Nanobody recognition of a DeoR-type helix-turn-helix protein

The target is a DeoR-type helix-turn-helix domain-containing protein from Enterobacterales, possibly represented here by a single domain.

Target sequence: MARMATMKASRCRQRVTGQGERLIRLTMALFYGQTISVRYIIRQFDVSPRTARRDLTHLAFVLESAGPHRWRLAPSLKP

The site spans helical, strand and loop residues, and the binder is a nanobody that reaches it with all three of its binding loops, CDR1, CDR2 and CDR3.

Starting nanobody: ELQLVESGGGLVQAGGSLTVSCAASGDVDIILTMGWSRQAPGKERELVAEINLYGYIKYADTVKGRFTISRDNAKNTLYLQMNSLKPEDTAMYYCAATYIDEEGDKSKHWGQGTQVTVSG

In silico complex, binder last:
Amino acid sequence: MARMATMKASRCRQRVTGQGERLIRLTMALFYGQTISVRYIIRQFDVSPRTARRDLTHLAFVLESAGPHRWRLAPSLKP
Amino acid sequence: ELQLVESGGGLVQAGGSLTVSCAASGDVDIILTMGWSRQAPGKERELVAEINLYGYIKYADTVKGRFTISRDNAKNTLYLQMNSLKPEDTAMYYCAATYIDEEGDKSKHWGQGTQVTVSG
Repeated sequence: MARMATMKASRCRQRVTGQGERLIRLTMALFYGQTISVRYIIRQFDVSPRTARRDLTHLAFVLESAGPHRWRLAPSLKP
Repeated sequence: ELQLVESGGGLVQAGGSLTVSCAASGDVDIILTMGWSRQAPGKERELVAEINLYGYIKYADTVKGRFTISRDNAKNTLYLQMNSLKPEDTAMYYCAATYIDEEGDKSKHWGQGTQVTVSG
């Protein structure tokens, strides 16, 4: 039998998007009504829990709580 | 793990000045805000000054114009310059950081405190 090396399309996870792109995409999702969480960020971008916490840290000043562990865009946030 | 170590407290005469410091180490990249709170004997702990990761600052009305908070990002050190000190400023001064915990919620971490005593 000929060796059947079906070249699987390797679905190697691409290098995860940079923080700037992730924050923009998260901000857009929030603008259109999506709530976010650490778990949401991990799942959407395939990043570590630490990276997700860091992303959320940068966004927290424009967020309000949407329940345990969940956040949504605040209508107005003053420094 | 996040650690906060205060220093610089002491005894000072009314009208004098003092600077207290807070060195942060460990998990510093998940800090939202750093700040100073104080607790005088028999009183509740109150916020004195706070700075967020973007540099926005808040002061308690009782210290505005006399106290200045600043941060040295290279050293991860928070400072509180206290001028025109009054006996009413006598308190234990605590460094605090607000951070995003592992559950994704805001949480607060406190230092051990440094005593400031203003006499006269």

Residues are numbered sequentially along each chain, not by an antibody scheme. The target's helices present a basic cluster (Arg50, Arg53 and Arg54), followed by Leu56, Thr57 and Ala60. A strand supplies Trp71, and loops supply Phe61, His69, Lys78 and Pro79. All structures and binding effects described here are computed, and none has been measured. Each variant is made from, and compared with, the baseline, meaning the best design so far.

1. With arginine in place of Tyr54 in CDR2, the nanobody is predicted to bind more tightly. The tyrosine rests on target Phe61 and hydrogen-bonds to the backbone of target His58, whereas arginine keeps only the Phe61 contact. Elsewhere, binder Asn52 gains a hydrogen bond to the backbone of target Pro79, binder Leu32 leaves target Ala60, and binder Lys106 approaches the like-charged target Lys78. The new bond may help outweigh the costs. This variant becomes the baseline.

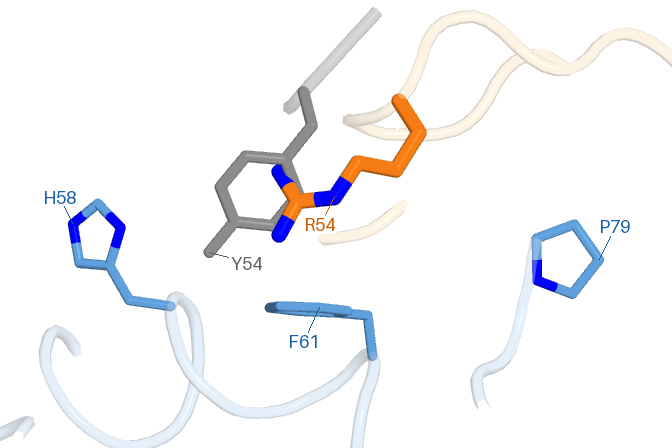
Arginine (orange) in place of Tyr54 (gray), with target His58, Phe61 and Pro79 in blue. These views use one predicted model apiece and draw its polar contacts as dashes; some don't hold up in repeat predictions, and the text doesn't count them.

2. Glutamate in place of Asp105 in CDR3 ranks lower. Both acids lie against target His69 and hydrogen-bond to its backbone and side chain, and binder Arg54 even gains a bond to the backbone of target Lys78. The contacts do not explain the decline, and aspartate stays.

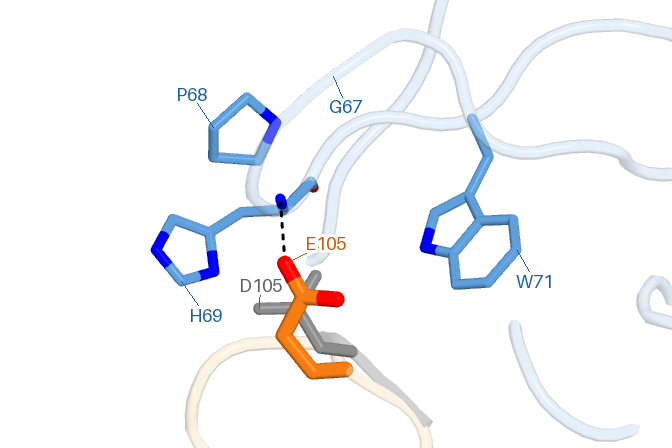
Glutamate in place of Asp105, with target Pro68, His69 and Trp71.

3. Asparagine in place of Tyr56 in CDR2 reduces predicted binding. The tyrosine sits against target Pro79, while asparagine finds no lasting partner, and the bond from binder Asn52 to that proline disappears too. Aromatic rings pair well with proline, and a small amide probably cannot supply the same surface.

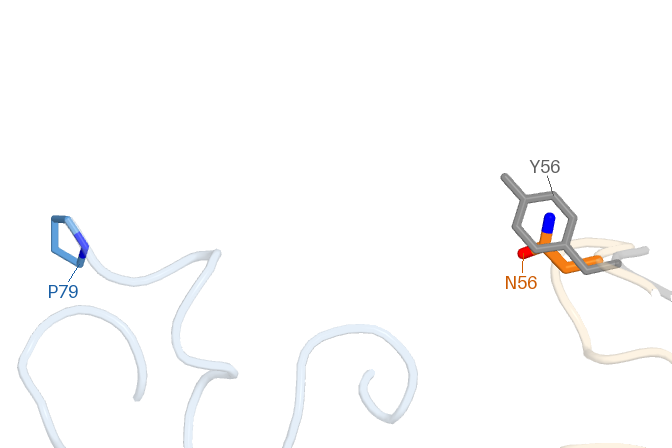
Asparagine in place of Tyr56, with target Pro79.

4. For asparagine in place of Asp101 in CDR3, the predicted effect is positive. Either residue hydrogen-bonds to target Arg53 through its own backbone, so the contacts leave unexplained why removing a negative charge helps near an arginine. Asn101 joins the baseline.

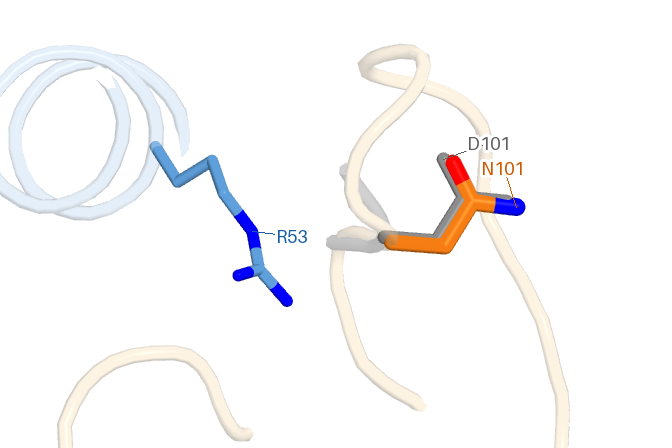
Asparagine in place of Asp101, with target Arg53.

5. The variant with glycine in place of the binder's Arg54 is predicted to bind more weakly. Contact with target Phe61 vanishes, along with the bond from binder Asn52 to target Pro79. This CDR2 position seems to need a side chain that reaches the phenyl ring.

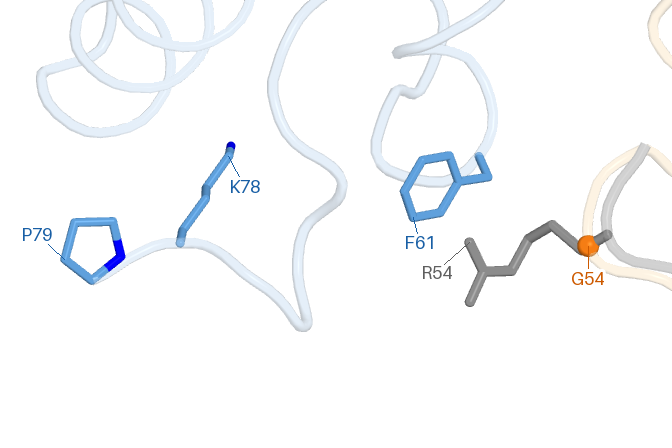
Glycine in place of binder Arg54, with target Phe61, Lys78 and Pro79.

6. Lysine in place of Gly104 in CDR3 ranks far lower. The glycine backbone hydrogen-bonds to target Trp71, but the variant cannot be placed reliably on the target, so its contacts are unknown. A side chain here may crowd the interface or disfavor a backbone shape that glycine adopts easily.

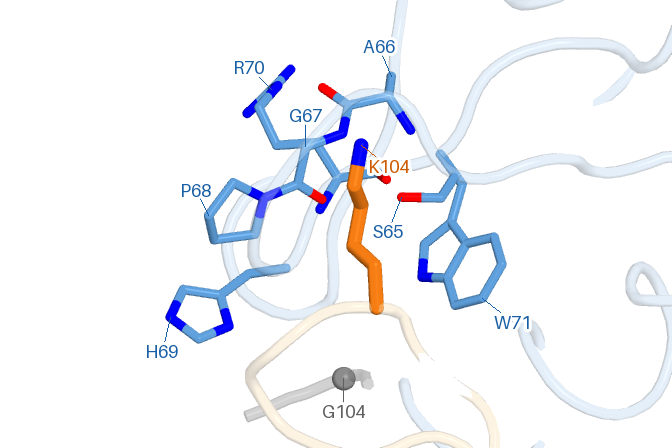
Lysine in place of Gly104, overlaid on the baseline pose, with target Ser65 through Trp71.

7. With threonine in place of Ile30 in CDR1, predicted binding is improved. Both residues lie against target Arg53, and the gains appear among their neighbors. The backbone of binder Gly26 hydrogen-bonds to target Arg50, binder Asp27 adds a salt bridge to target Arg53, and binder Asp29 settles against target Arg50. The smaller, more polar residue may let this acidic loop fit the basic cluster more closely. Thr30 is carried forward.

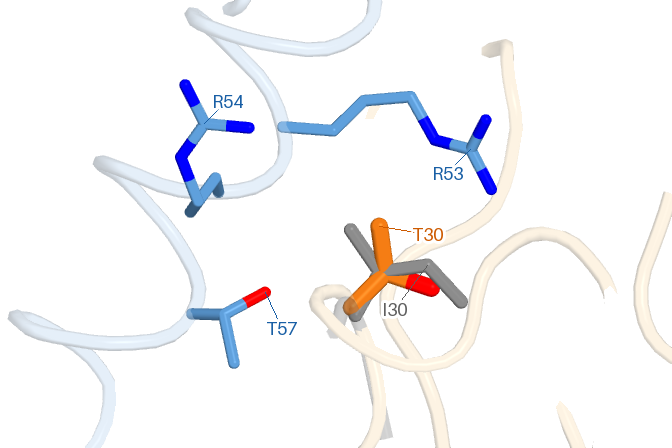
Threonine in place of Ile30, with target Arg53, Arg54 and Thr57.

8. Serine in place of the binder's Arg54 has a negative predicted effect. Like glycine, serine fails to hold target Phe61, and binder Asn52 and Tyr56 both lose target Pro79. Binder Lys106 moves away from target Lys78, but any relief of repulsion appears too small to compensate. Arginine stays.

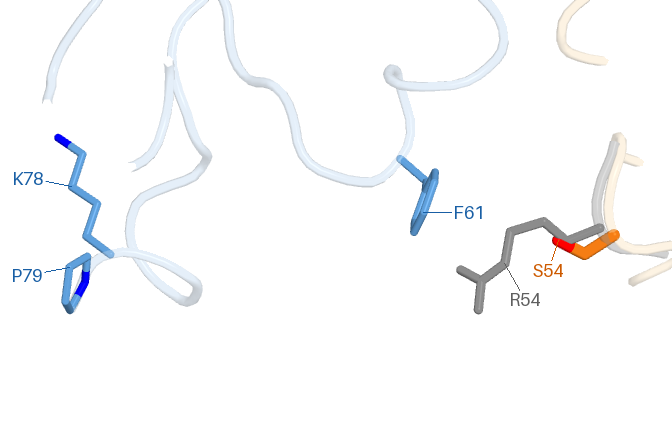
Serine in place of binder Arg54, with target Phe61, Lys78 and Pro79.

9. Given lysine in place of Leu32 in CDR1, the nanobody is predicted to bind much worse. In the current baseline, leucine touches target Thr57 and Ala60. Lysine retains only Ala60, and binder Asp27 stops packing against target Arg50. A positive charge probably suits neither these small, uncharged side chains nor the arginines nearby.

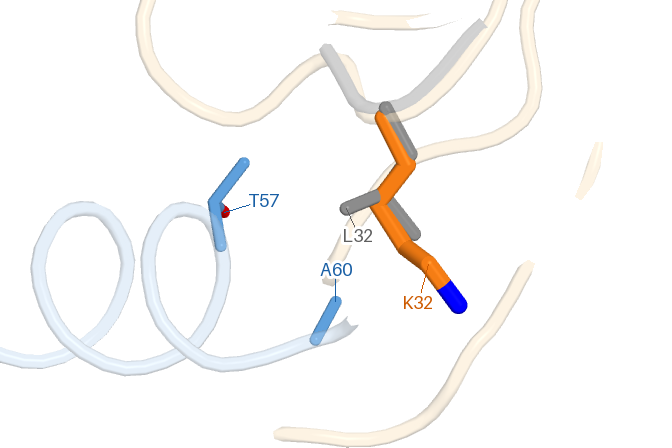
Lysine in place of Leu32, with target Thr57 and Ala60.

10. Alanine in place of Ile100 in CDR3 greatly reduces predicted binding. Isoleucine nestles among target Arg53, Leu56 and Thr57 while its backbone hydrogen-bonds to that arginine. The variant yields no trustworthy arrangement of the complex, which suggests that a methyl group is too small to anchor the loop here.

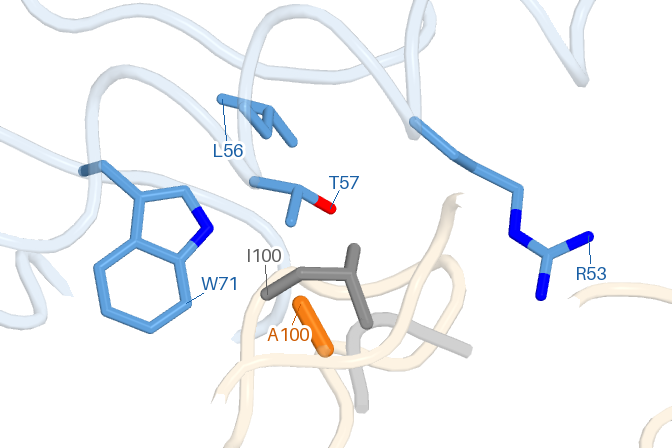
Alanine in place of Ile100, overlaid on the baseline pose, with target Arg53, Leu56, Thr57 and Trp71.

11. Aspartate in place of Tyr99 in CDR3 ranks much lower. Either residue only grazes target Arg53, and the differences arise in CDR1. Binder Thr30 gains a hydrogen bond to that arginine, but target Arg50 loses its bond to binder Gly26 and its packing with binder Asp27 and Asp29. The tyrosine may therefore act indirectly, by supporting the binder's loops.

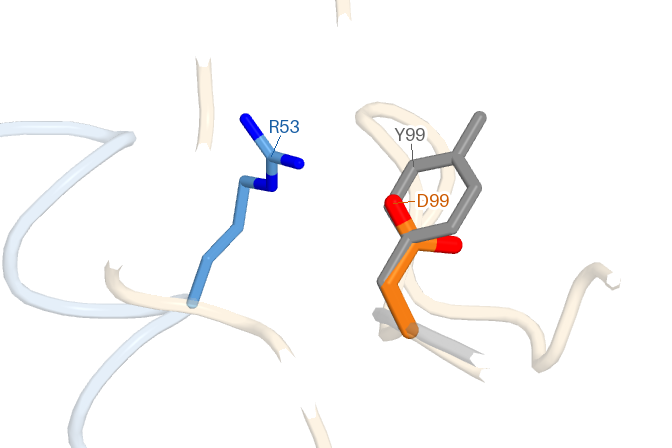
Aspartate in place of Tyr99, with target Arg53.

12. For isoleucine in place of Gly104, the predicted effect is strongly negative. As with lysine, no dependable pose emerges, so the fate of the backbone bond to target Trp71 is uncertain. That charged and hydrophobic residues fare alike points toward size or backbone geometry as the cause.

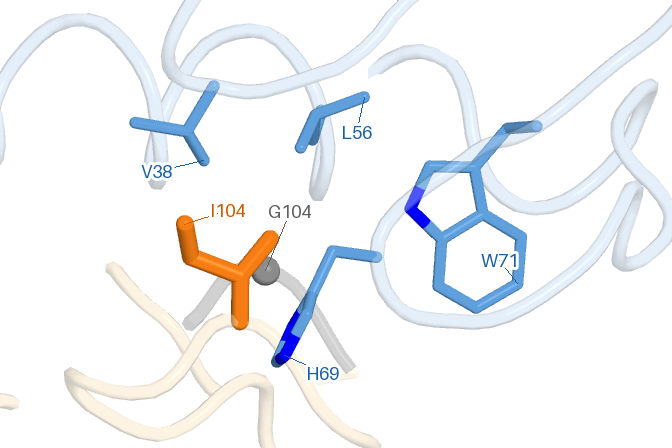
Isoleucine in place of Gly104, with target Val38, Leu56, His69 and Trp71.

13. The variant with tyrosine in place of Asp105 is predicted to bind far more weakly. Aspartate's hydrogen bonds and packing with target His69 give way to a glancing touch on target Pro68. Packing is also lost between binder Ile100 and target Leu56, and between binder Glu103 and target His69. Taken with the glutamate result, this suggests that a short acid fits best.

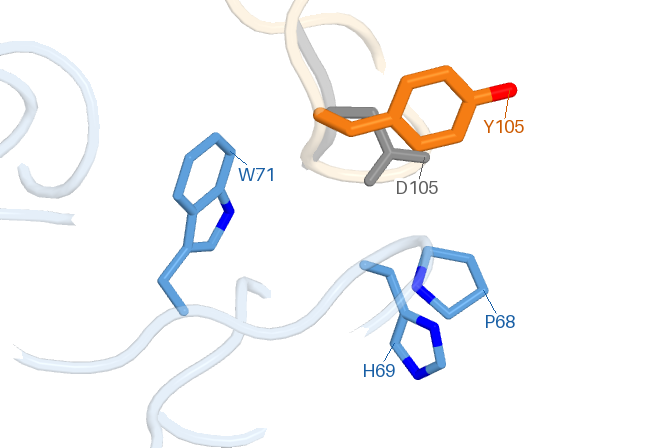
Tyrosine in place of Asp105, with target Pro68, His69 and Trp71.

14. Histidine in place of Ile100 ranks far lower. It keeps the backbone bond to target Arg53, still meets target Leu56 and Thr57, and adds a hydrogen bond to the threonine. However, it no longer packs against that arginine, binder Glu103 loses its backbone bond to target His69, and both CDR1 aspartates lose packing with target Arg50. An extra polar contact appears to be a poor exchange for isoleucine's fit.

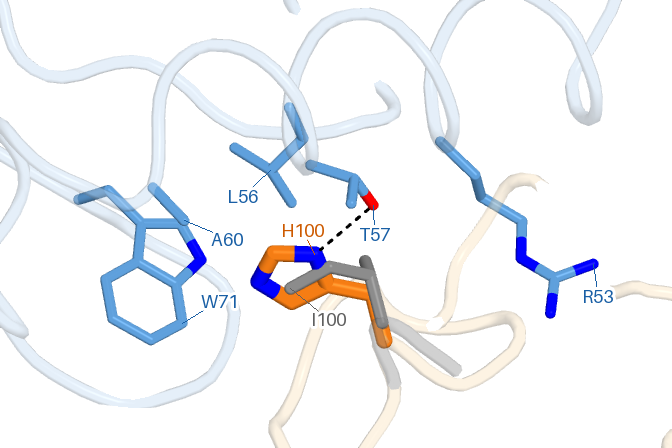
Histidine in place of Ile100, with target Arg53, Leu56, Thr57, Ala60 and Trp71.

15. With phenylalanine in place of Tyr56, predicted binding is essentially unchanged. Either ring rests on target Pro79, so the hydroxyl seems dispensable, and the earlier decline with asparagine probably reflects the missing ring. The baseline keeps tyrosine.

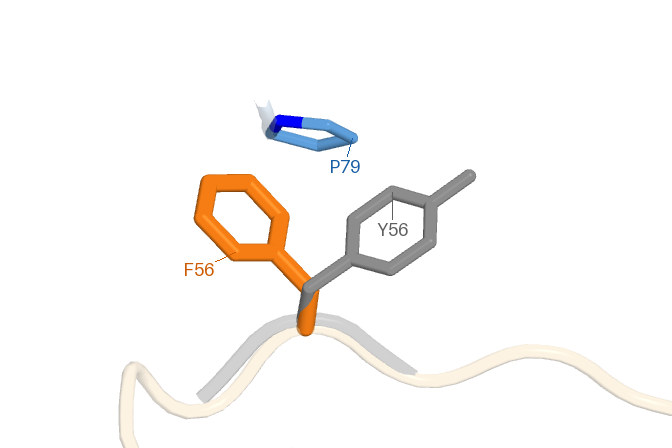
Phenylalanine in place of Tyr56, with target Pro79.

16. Serine in place of Gly104 sharply reduces predicted binding. It preserves the backbone bond to target Trp71, touches target Ser37, Val38 and His69, and adds hydrogen bonds to the tryptophan and to the valine and histidine backbones. Meanwhile, target Arg50 loses its bond to binder Gly26 and its packing with both CDR1 aspartates. Accommodating even a small side chain may shift the nanobody enough that local gains cost more elsewhere.

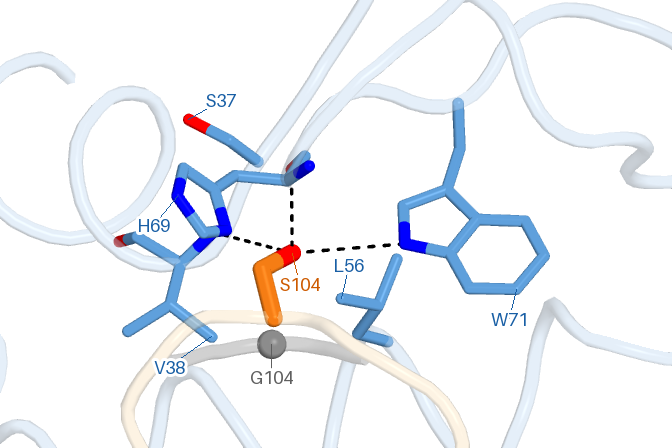
Serine in place of Gly104, with target Ser37, Val38, His69 and Trp71.

17. With leucine in place of Ile100, the nanobody is predicted to bind much worse. Leucine retains target Leu56 and Thr57 and the backbone bond to target Arg53 but, like histidine, gives up packing against that arginine. Binder Asn52 and Glu103 lose their hydrogen bonds to the target, and binder Asp27 loses packing with target Arg50. Because the two residues are isomers, the position of the branch seems to matter beyond size or hydrophobicity.

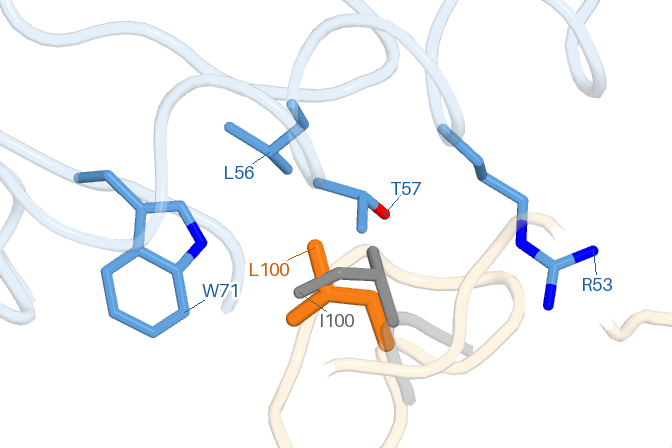
Leucine in place of Ile100, with target Arg53, Leu56, Thr57 and Trp71.

The best design carries three mutations: threonine in place of Ile30, arginine in place of Tyr54 and asparagine in place of Asp101. It ranks far higher than the starting nanobody, and its interface is modelled with confidence.

Final nanobody: ELQLVESGGGLVQAGGSLTVSCAASGDVDTILTMGWSRQAPGKERELVAEINLRGYIKYADTVKGRFTISRDNAKNTLYLQMNSLKPEDTAMYYCAATYINEEGDKSKHWGQGTQVTVSG

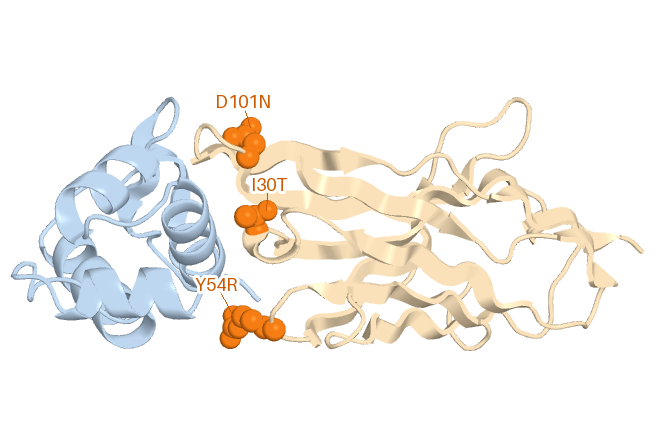
The whole final complex, with the target in pale blue, the binder in pale orange and the mutated side chains as orange spheres.

Against this target, the predictions favor an acidic CDR1, with binder Asp27 and Asp29 forming salt bridges to the arginine cluster, threonine rather than isoleucine at position 30, and nonpolar Leu32 against target Thr57 and Ala60. In CDR2 they favor a long side chain at position 54 to reach target Phe61, arginine being the best tried, and an aromatic ring at position 56 against target Pro79. In CDR3 they favor isoleucine at 100 against the target helix, asparagine over aspartate at 101, glycine at 104 beside target Trp71, and aspartate at 105 for target His69, together with binder Tyr99 despite its minimal contact.

The predictions argue against lysine at binder position 32, small residues at 54 or 56, aspartate at 99, a reshaped side chain at 100, added bulk at 104 and larger residues at 105. They also caution against gaining contacts in one loop at the expense of those in another.